Interviewer: The target is Phage-Barnase-EndoU-ColicinE5/D-RelE like nuclease 3 domain-containing protein: MLMRPKRIISHEFESIFNGNIILDYDIEQKLNNKHKVYKEDLLDVISDPYLIVMRATQKSPINTSRITSSGIVYEILCESESNRVMFVVGRLFKDGNLFIITAYWANNSLAAFYYQESEALRNE

The starting nanobody, numbered sequentially, is: QVQLVESGGGLVQAGGSLRLSCAASGRTFDILSMGWFRQAQGKEREFVATIRVSSGRTYYTNSVKGRFTISRDDATNTVYLQMNSLKPEDTAIYYCAAILEILNPEYFQRILKQYWGQGTQVTVSS

Designer: All structures and binding effects here are computed rather than measured.

Interviewer: How does R52N/L112W in the binder change affinity for the target?

Designer: Binder R52 touches target L43 and E81, forms a salt bridge with D44 and hydrogen-bonds to S47, while L112 rests on target I21, pairing backbones with it. The change probably lowers affinity, so the starting design remains the reference, our best so far. W112 adds contacts with target L23, K39, L42, L43 and I46, but N52 holds nothing steadily. Losing arginine's charge and reach may outweigh the extra packing.

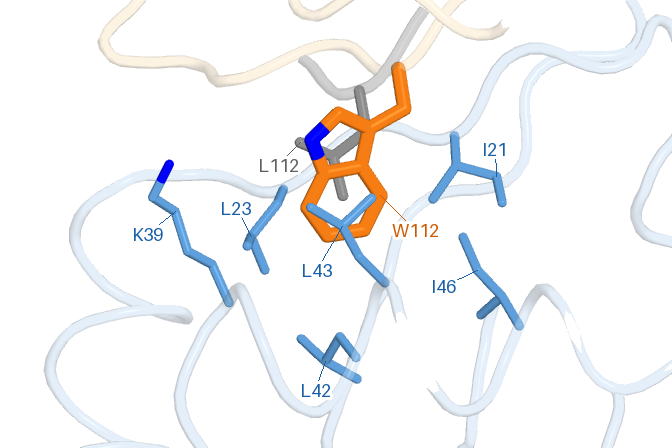
L112W is shown near target I21, L23 and L43, with the old side chain gray, the new one orange and target residues blue. The close-ups each come from a single predicted structure, whose polar contacts are dashed; a bond that most other predictions lack is treated as absent in the text.

Interviewer: Is R52E/R110G likely to gain or lose affinity?

Designer: Besides R52 and its bridge to target D44, this replaces R110, which pairs backbones with target L23 and bridges to E28, close to the like-charged K39. It is likely to lose affinity. E52 only grazes target E40, and G110 keeps just the backbone bond. Glutamate presumably suits this acidic patch poorly, though either substitution could contribute.

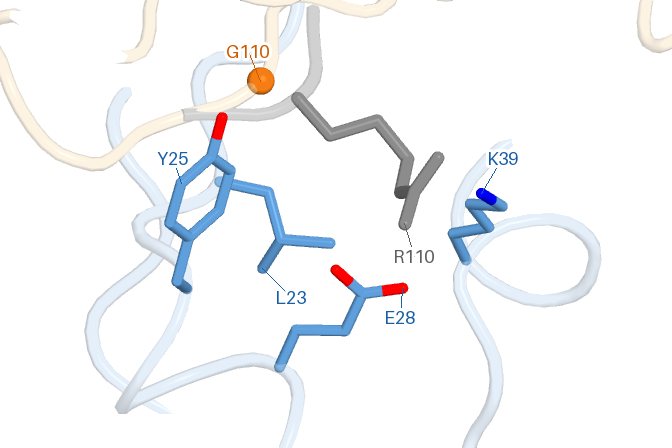
R110G is shown with target L23, Y25, E28 and K39.

Interviewer: Summarise what I99V/Q109F means for binding.

Designer: I99 sits against target L43 and I46; Q109 lies on target I22 and hydrogen-bonds to D24 and Y25. Reduced binding is predicted. V99 reaches only L43, and F109 only I22. A phenyl ring cannot replace glutamine's hydrogen bond to D24, which may explain part of the loss.

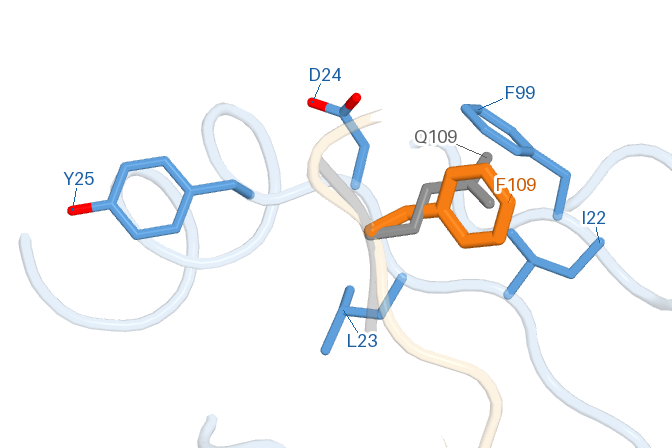
Q109F is shown with target I22, D24 and Y25.

Interviewer: What does F108R/R110I do to affinity?

Designer: F108 leans on target Y25 and bonds to its backbone, while R110 lies by target E28 and K39. The pair probably raises affinity, and becomes the reference. R108 preserves the Y25 contacts. I110 keeps the backbone bond to target L23 and settles against Y25 and E28. Nonpolar packing and relief from repulsion by K39 could outweigh the lost salt bridge, but neither substitution is tested alone.

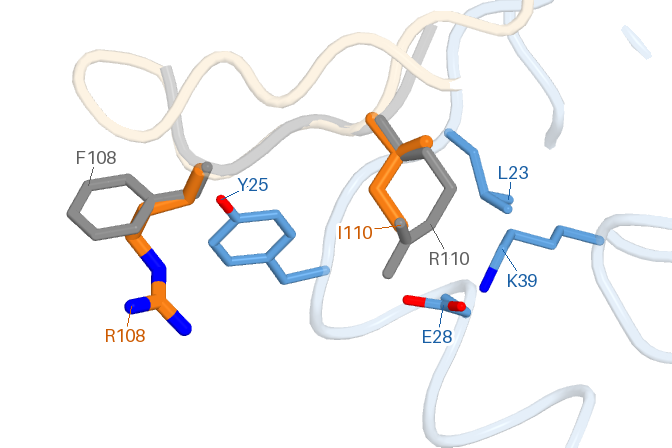
F108R/R110I is shown with target L23, Y25, E28 and K39.

Interviewer: Would R108P/K113Y gain or lose affinity against that reference?

Designer: R108 pairs backbones with target Y25, and K113 only brushes target N20. A large loss is likely. P108 gives up Y25 and lies against target D24, while Y113 scarcely reaches target I46. Proline's rigid ring may distort the stretch of binder CDR3 that runs along the target's strand.

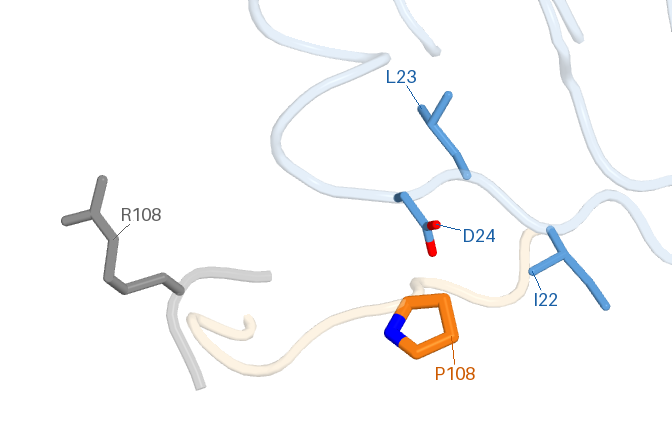
R108P is shown near target I22, L23 and D24, with the old binder laid onto the new pose.

Interviewer: What is the binding consequence of L32G/I110F?

Designer: L32, in CDR1, touches target L43, and I110 touches target Y25 and E28. Binding is predicted to fall sharply. G32 hardly meets L43, and F110 keeps its backbone bond but packs against target L23 and K39 instead. Binder E101 also stops packing against K39. Glycine may leave a gap while the bulky ring disturbs its neighbours.

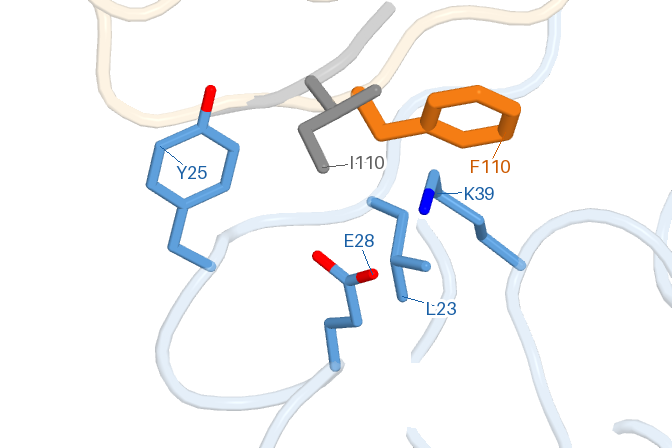
I110F is shown with target L23, Y25, E28 and K39.

Interviewer: How does affinity respond to E101W/Q114G?

Designer: E101 makes a salt bridge with target K39, and the backbone of Q114 bonds to target N20. Affinity probably drops. W101 contacts target L23, K39 and L42 and bonds to the K39 backbone, while G114 nearly lets go of N20. The pose shifts, taking binder F47 off target S47 and P49. The new packing apparently fails to repay the lost bridge and framework contacts.

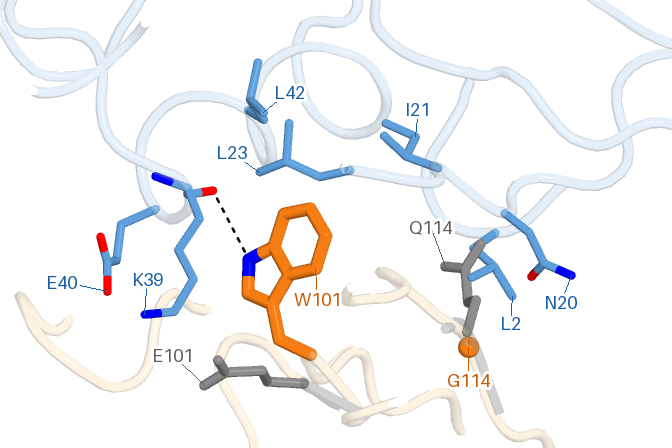
E101W/Q114G is shown with target N20, L23, K39 and L42.

Interviewer: Assess I99M/P105I for a gain or loss of affinity.

Designer: I99 covers target L43 and I46, whereas P105 just skims target Y25. A loss is likely. M99 keeps the same partners and I105 finds no lasting contact, but binder L32 and L112 come off L43. The longer methionine may displace them, or removing proline may loosen the loop.

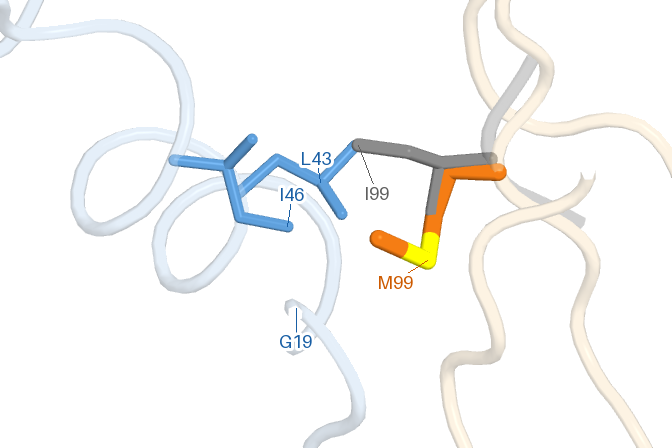
I99M is shown with target G19, L43 and I46.

Interviewer: Sum up the effect of R57Y/I99V on binding.

Designer: R57, in CDR2, lies against target E81 and bonds to its backbone; I99 meets the target helix at L43 and I46. Enhanced binding is predicted, and both substitutions join the reference. Y57 rests on E81 without the hydrogen bond, V99 reaches both helix residues, and binder T61 gains a bond to target Y50 as N62 loses one. Since I99V also appears in an earlier losing pair, tyrosine is a plausible contributor, but the contacts leave the cause unclear.

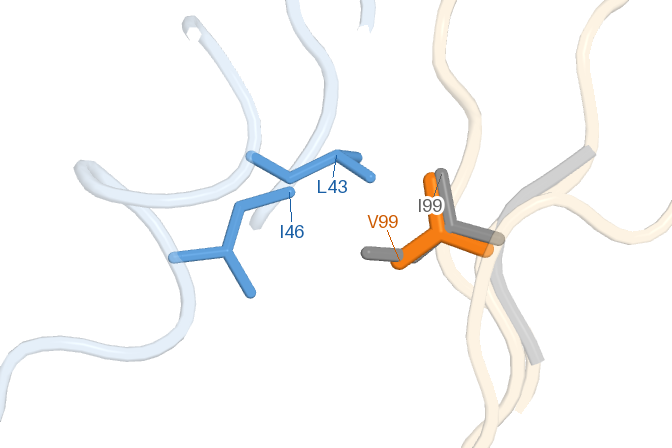
I99V is shown with target L43 and I46.

Interviewer: How does R52Q/I111A change affinity?

Designer: R52 now bridges to target D44 and E81 and bonds to the E40 backbone, and I111 lies on target I22. The change probably lowers affinity. Q52 retains the hydrogen bond but neither salt bridge, and A111 only grazes target I21 and I22. That suggests positive charge matters at binder position 52, though lost hydrophobic contact may also count.

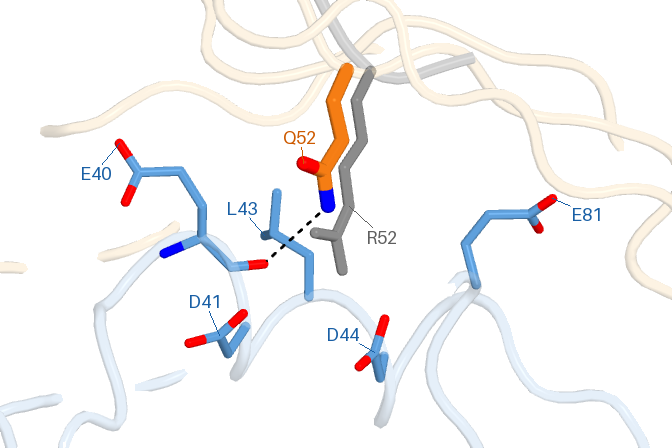
R52Q is shown with target E40, D41, D44 and E81.

Interviewer: Should I110V/L112I gain or lose affinity?

Designer: I110 contacts target Y25, E28 and K39 in this reference, and L112 contacts target I21. It is likely to lose affinity. Both positions keep their backbone bonds, but the V110 side chain reaches only Y25, while I112 adds target K39 and L42. Valine may be too short, or isoleucine's branching may fit less well at 112.

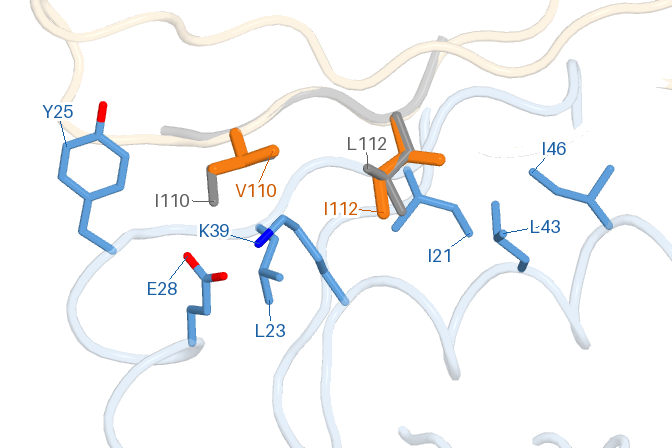
I110V/L112I is shown with target I21, Y25, E28 and K39.

Interviewer: Summarise the binding consequence of R52T/Y59W.

Designer: R52 holds target D44 and E81, while Y59 lies along target S47, D48 and P49 and hydrogen-bonds to E79. Reduced binding is expected. T52 has no stable partner, and W59 makes only glancing contacts. Threonine lacks arginine's charge and tryptophan lacks tyrosine's hydroxyl, so both plausibly weaken CDR2's hold on this acidic surface.

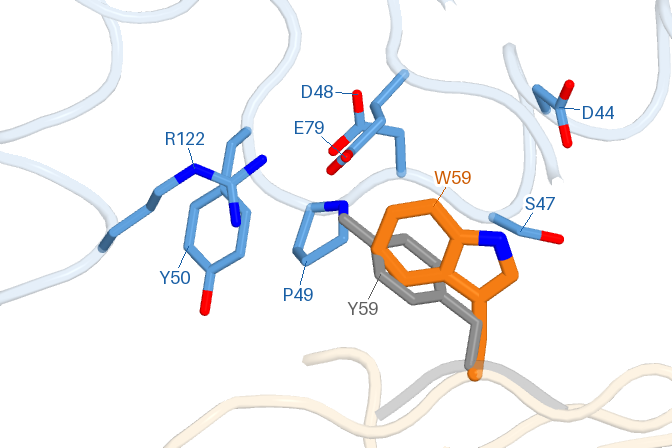
Y59W is shown with target S47, D48, P49 and E79.

Interviewer: What happens to affinity with Y57R/P105L?

Designer: Y57 rests on target E81, and P105 is at the fringe of target Y25. Affinity probably falls. R57 recovers its bond to the E81 backbone and L105 stays peripheral, but binder T61 loses its bond to target Y50. This fits a preference for tyrosine at 57, although replacing the proline could carry its own cost.

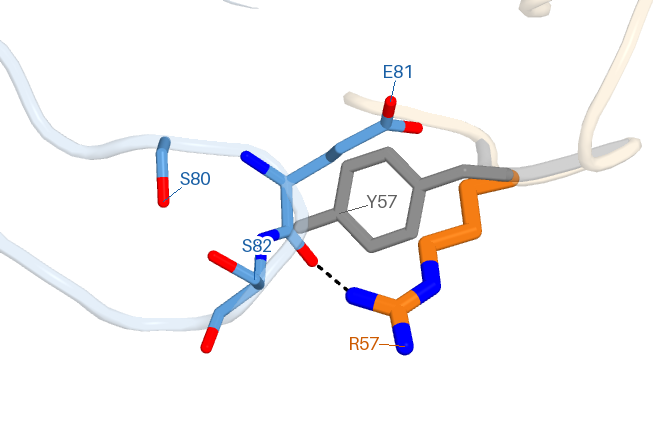
Y57R is shown with target S80, E81 and S82.

Interviewer: Is a gain or a loss more likely for N104M/Q114S?

Designer: N104 brushes target Y25; Q114 touches target G19 and bonds through its backbone to N20. Likely neither: affinity probably holds, and the reference stays. M104 remains marginal, while S114 keeps those contacts and adds a hydrogen bond to the G19 backbone. That bond may do little more than replace one with water.

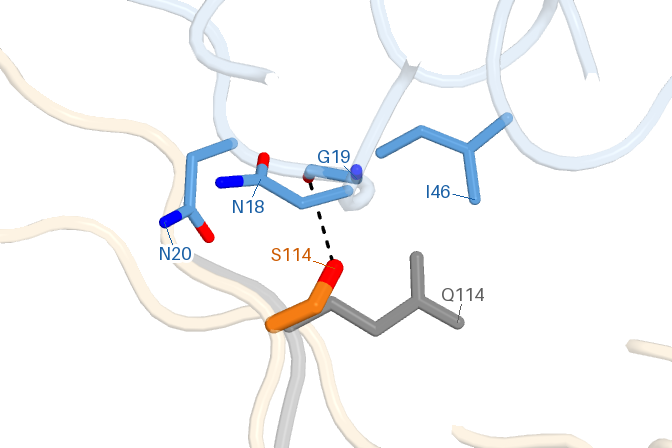
Q114S is shown with target N18, G19, N20 and I46.

Interviewer: How would you sum up binding for L32F/I110T?

Designer: L32 meets target L43, and I110 sits among target Y25, E28 and K39. Greatly reduced binding is predicted. The variant cannot be placed reliably on the target, so no contacts explain the result. Crowding by phenylalanine or poorer packing by the small, polar threonine are only possibilities.

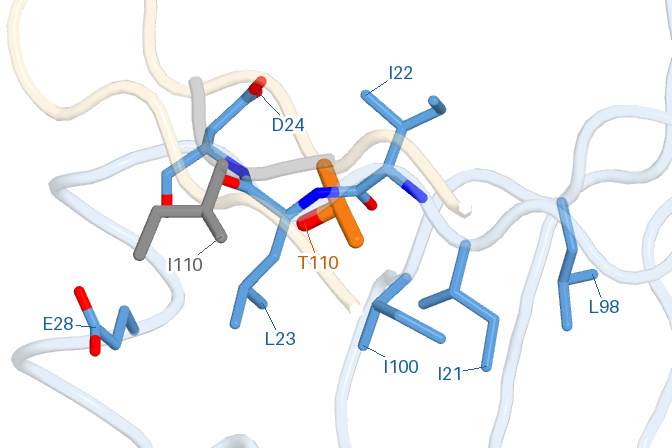
I110T is shown near target L23, D24 and E28, with the variant laid onto the earlier design's pose.

Interviewer: How does Y107E/Q114L alter affinity?

Designer: Y107 has no persistent target contact, and Q114 lies by target G19 and N20. The pair probably raises affinity, and is carried into the reference. L114 keeps those contacts and also reaches target I46, plausibly extending the hydrophobic packing on the helix. E107 makes no steady contact either, though an indirect contribution remains possible.

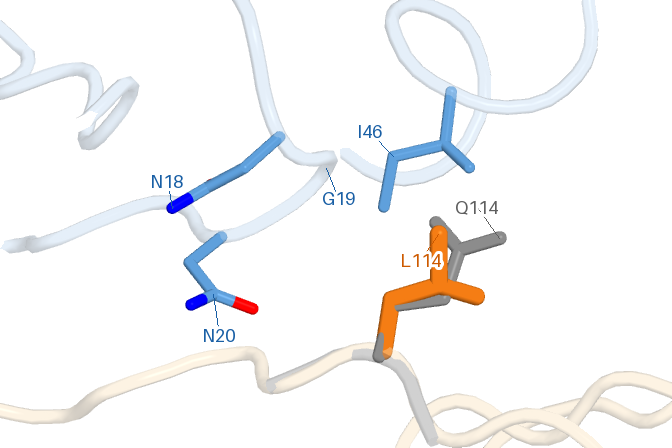
Q114L is shown with target N18, G19, N20 and I46.

Interviewer: Assess whether R108M/Q109R gains or loses affinity.

Designer: R108 pairs with target Y25, while Q109 lies across target I22 and D24, hydrogen-bonding to the latter. Affinity probably stays about level, so the reference is unchanged. M108 keeps the Y25 contacts, and R109 trades the hydrogen bond for a salt bridge with D24. Position 108 seems tolerant of different long side chains, and D24 may accept either polar partner.

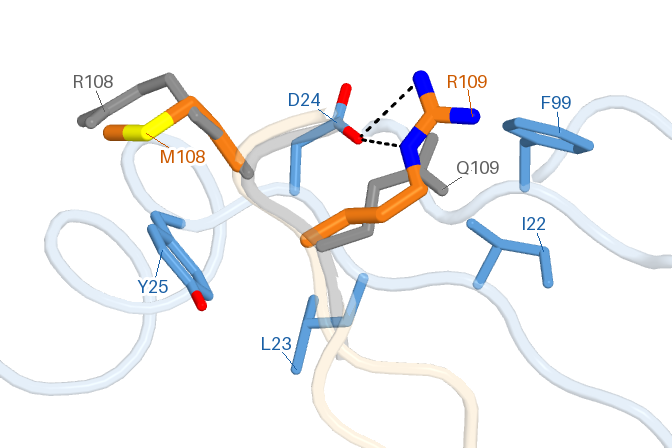
R108M/Q109R is shown with target I22, D24 and Y25.

Interviewer: Summarise how V99A/R108P affects binding.

Designer: V99 touches target L43 and I46, and R108 both leans on target Y25 and bonds to its backbone. Much weaker binding is predicted. A99 loses I46. P108 keeps the backbone bond this time, but neither it nor binder I110 packs against Y25. Both variants with P108 fare very poorly, perhaps through altered loop shape and lost Y25 packing, though neither isolates it.

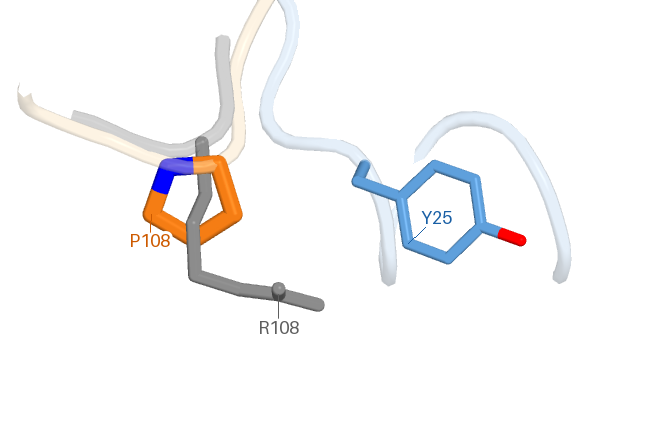
R108P is shown with target Y25.

Interviewer: Which design comes out best overall?

Designer: The one carrying R57Y/I99V/Y107E/F108R/R110I/Q114L, predicted to bind far better than the start, with a confidently modelled interface: QVQLVESGGGLVQAGGSLRLSCAASGRTFDILSMGWFRQAQGKEREFVATIRVSSGYTYYTNSVKGRFTISRDDATNTVYLQMNSLKPEDTAIYYCAAVLEILNPEERQIILKLYWGQGTQVTVSS

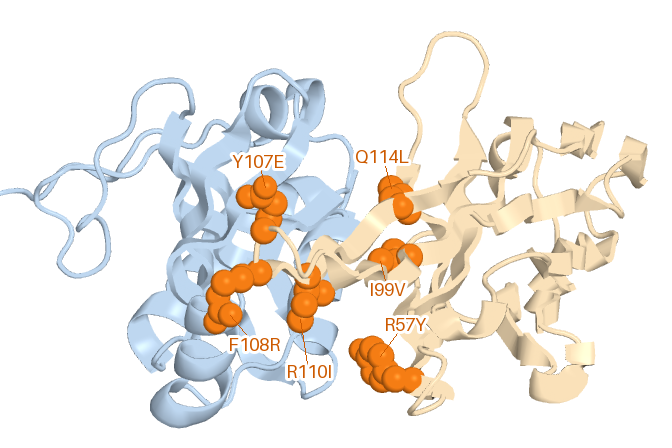
The final complex is shown with the target pale blue, the binder pale orange and side chains that differ from the start as orange spheres.

Interviewer: What does this target want from a binder?

Designer: The predictions favor a CDR3 running along the target's strand, with binder positions 108, 110 and 112 pairing backbones with target Y25, L23 and I21. They favor a long side chain at 108, a hydrogen-bond donor at 109 for target D24, isoleucine at 110 and 111, and leucine at 112. Binder V99 and L114 supply modest aliphatic packing on the target helix, while E101 meets target K39.

In CDR2, they favor arginine at 52 for target D44 and E81, and tyrosines at 57 and 59, supported by framework contacts from binder F47, T61 and N62 around target S47 to Y50.

Because substitutions come in pairs, individual preferences are inferences. Still, the predictions argue against proline at binder 108, removing the positive charge at 52, replacing L32 with something tiny or bulky, and trading salt bridges for extra aromatic contact.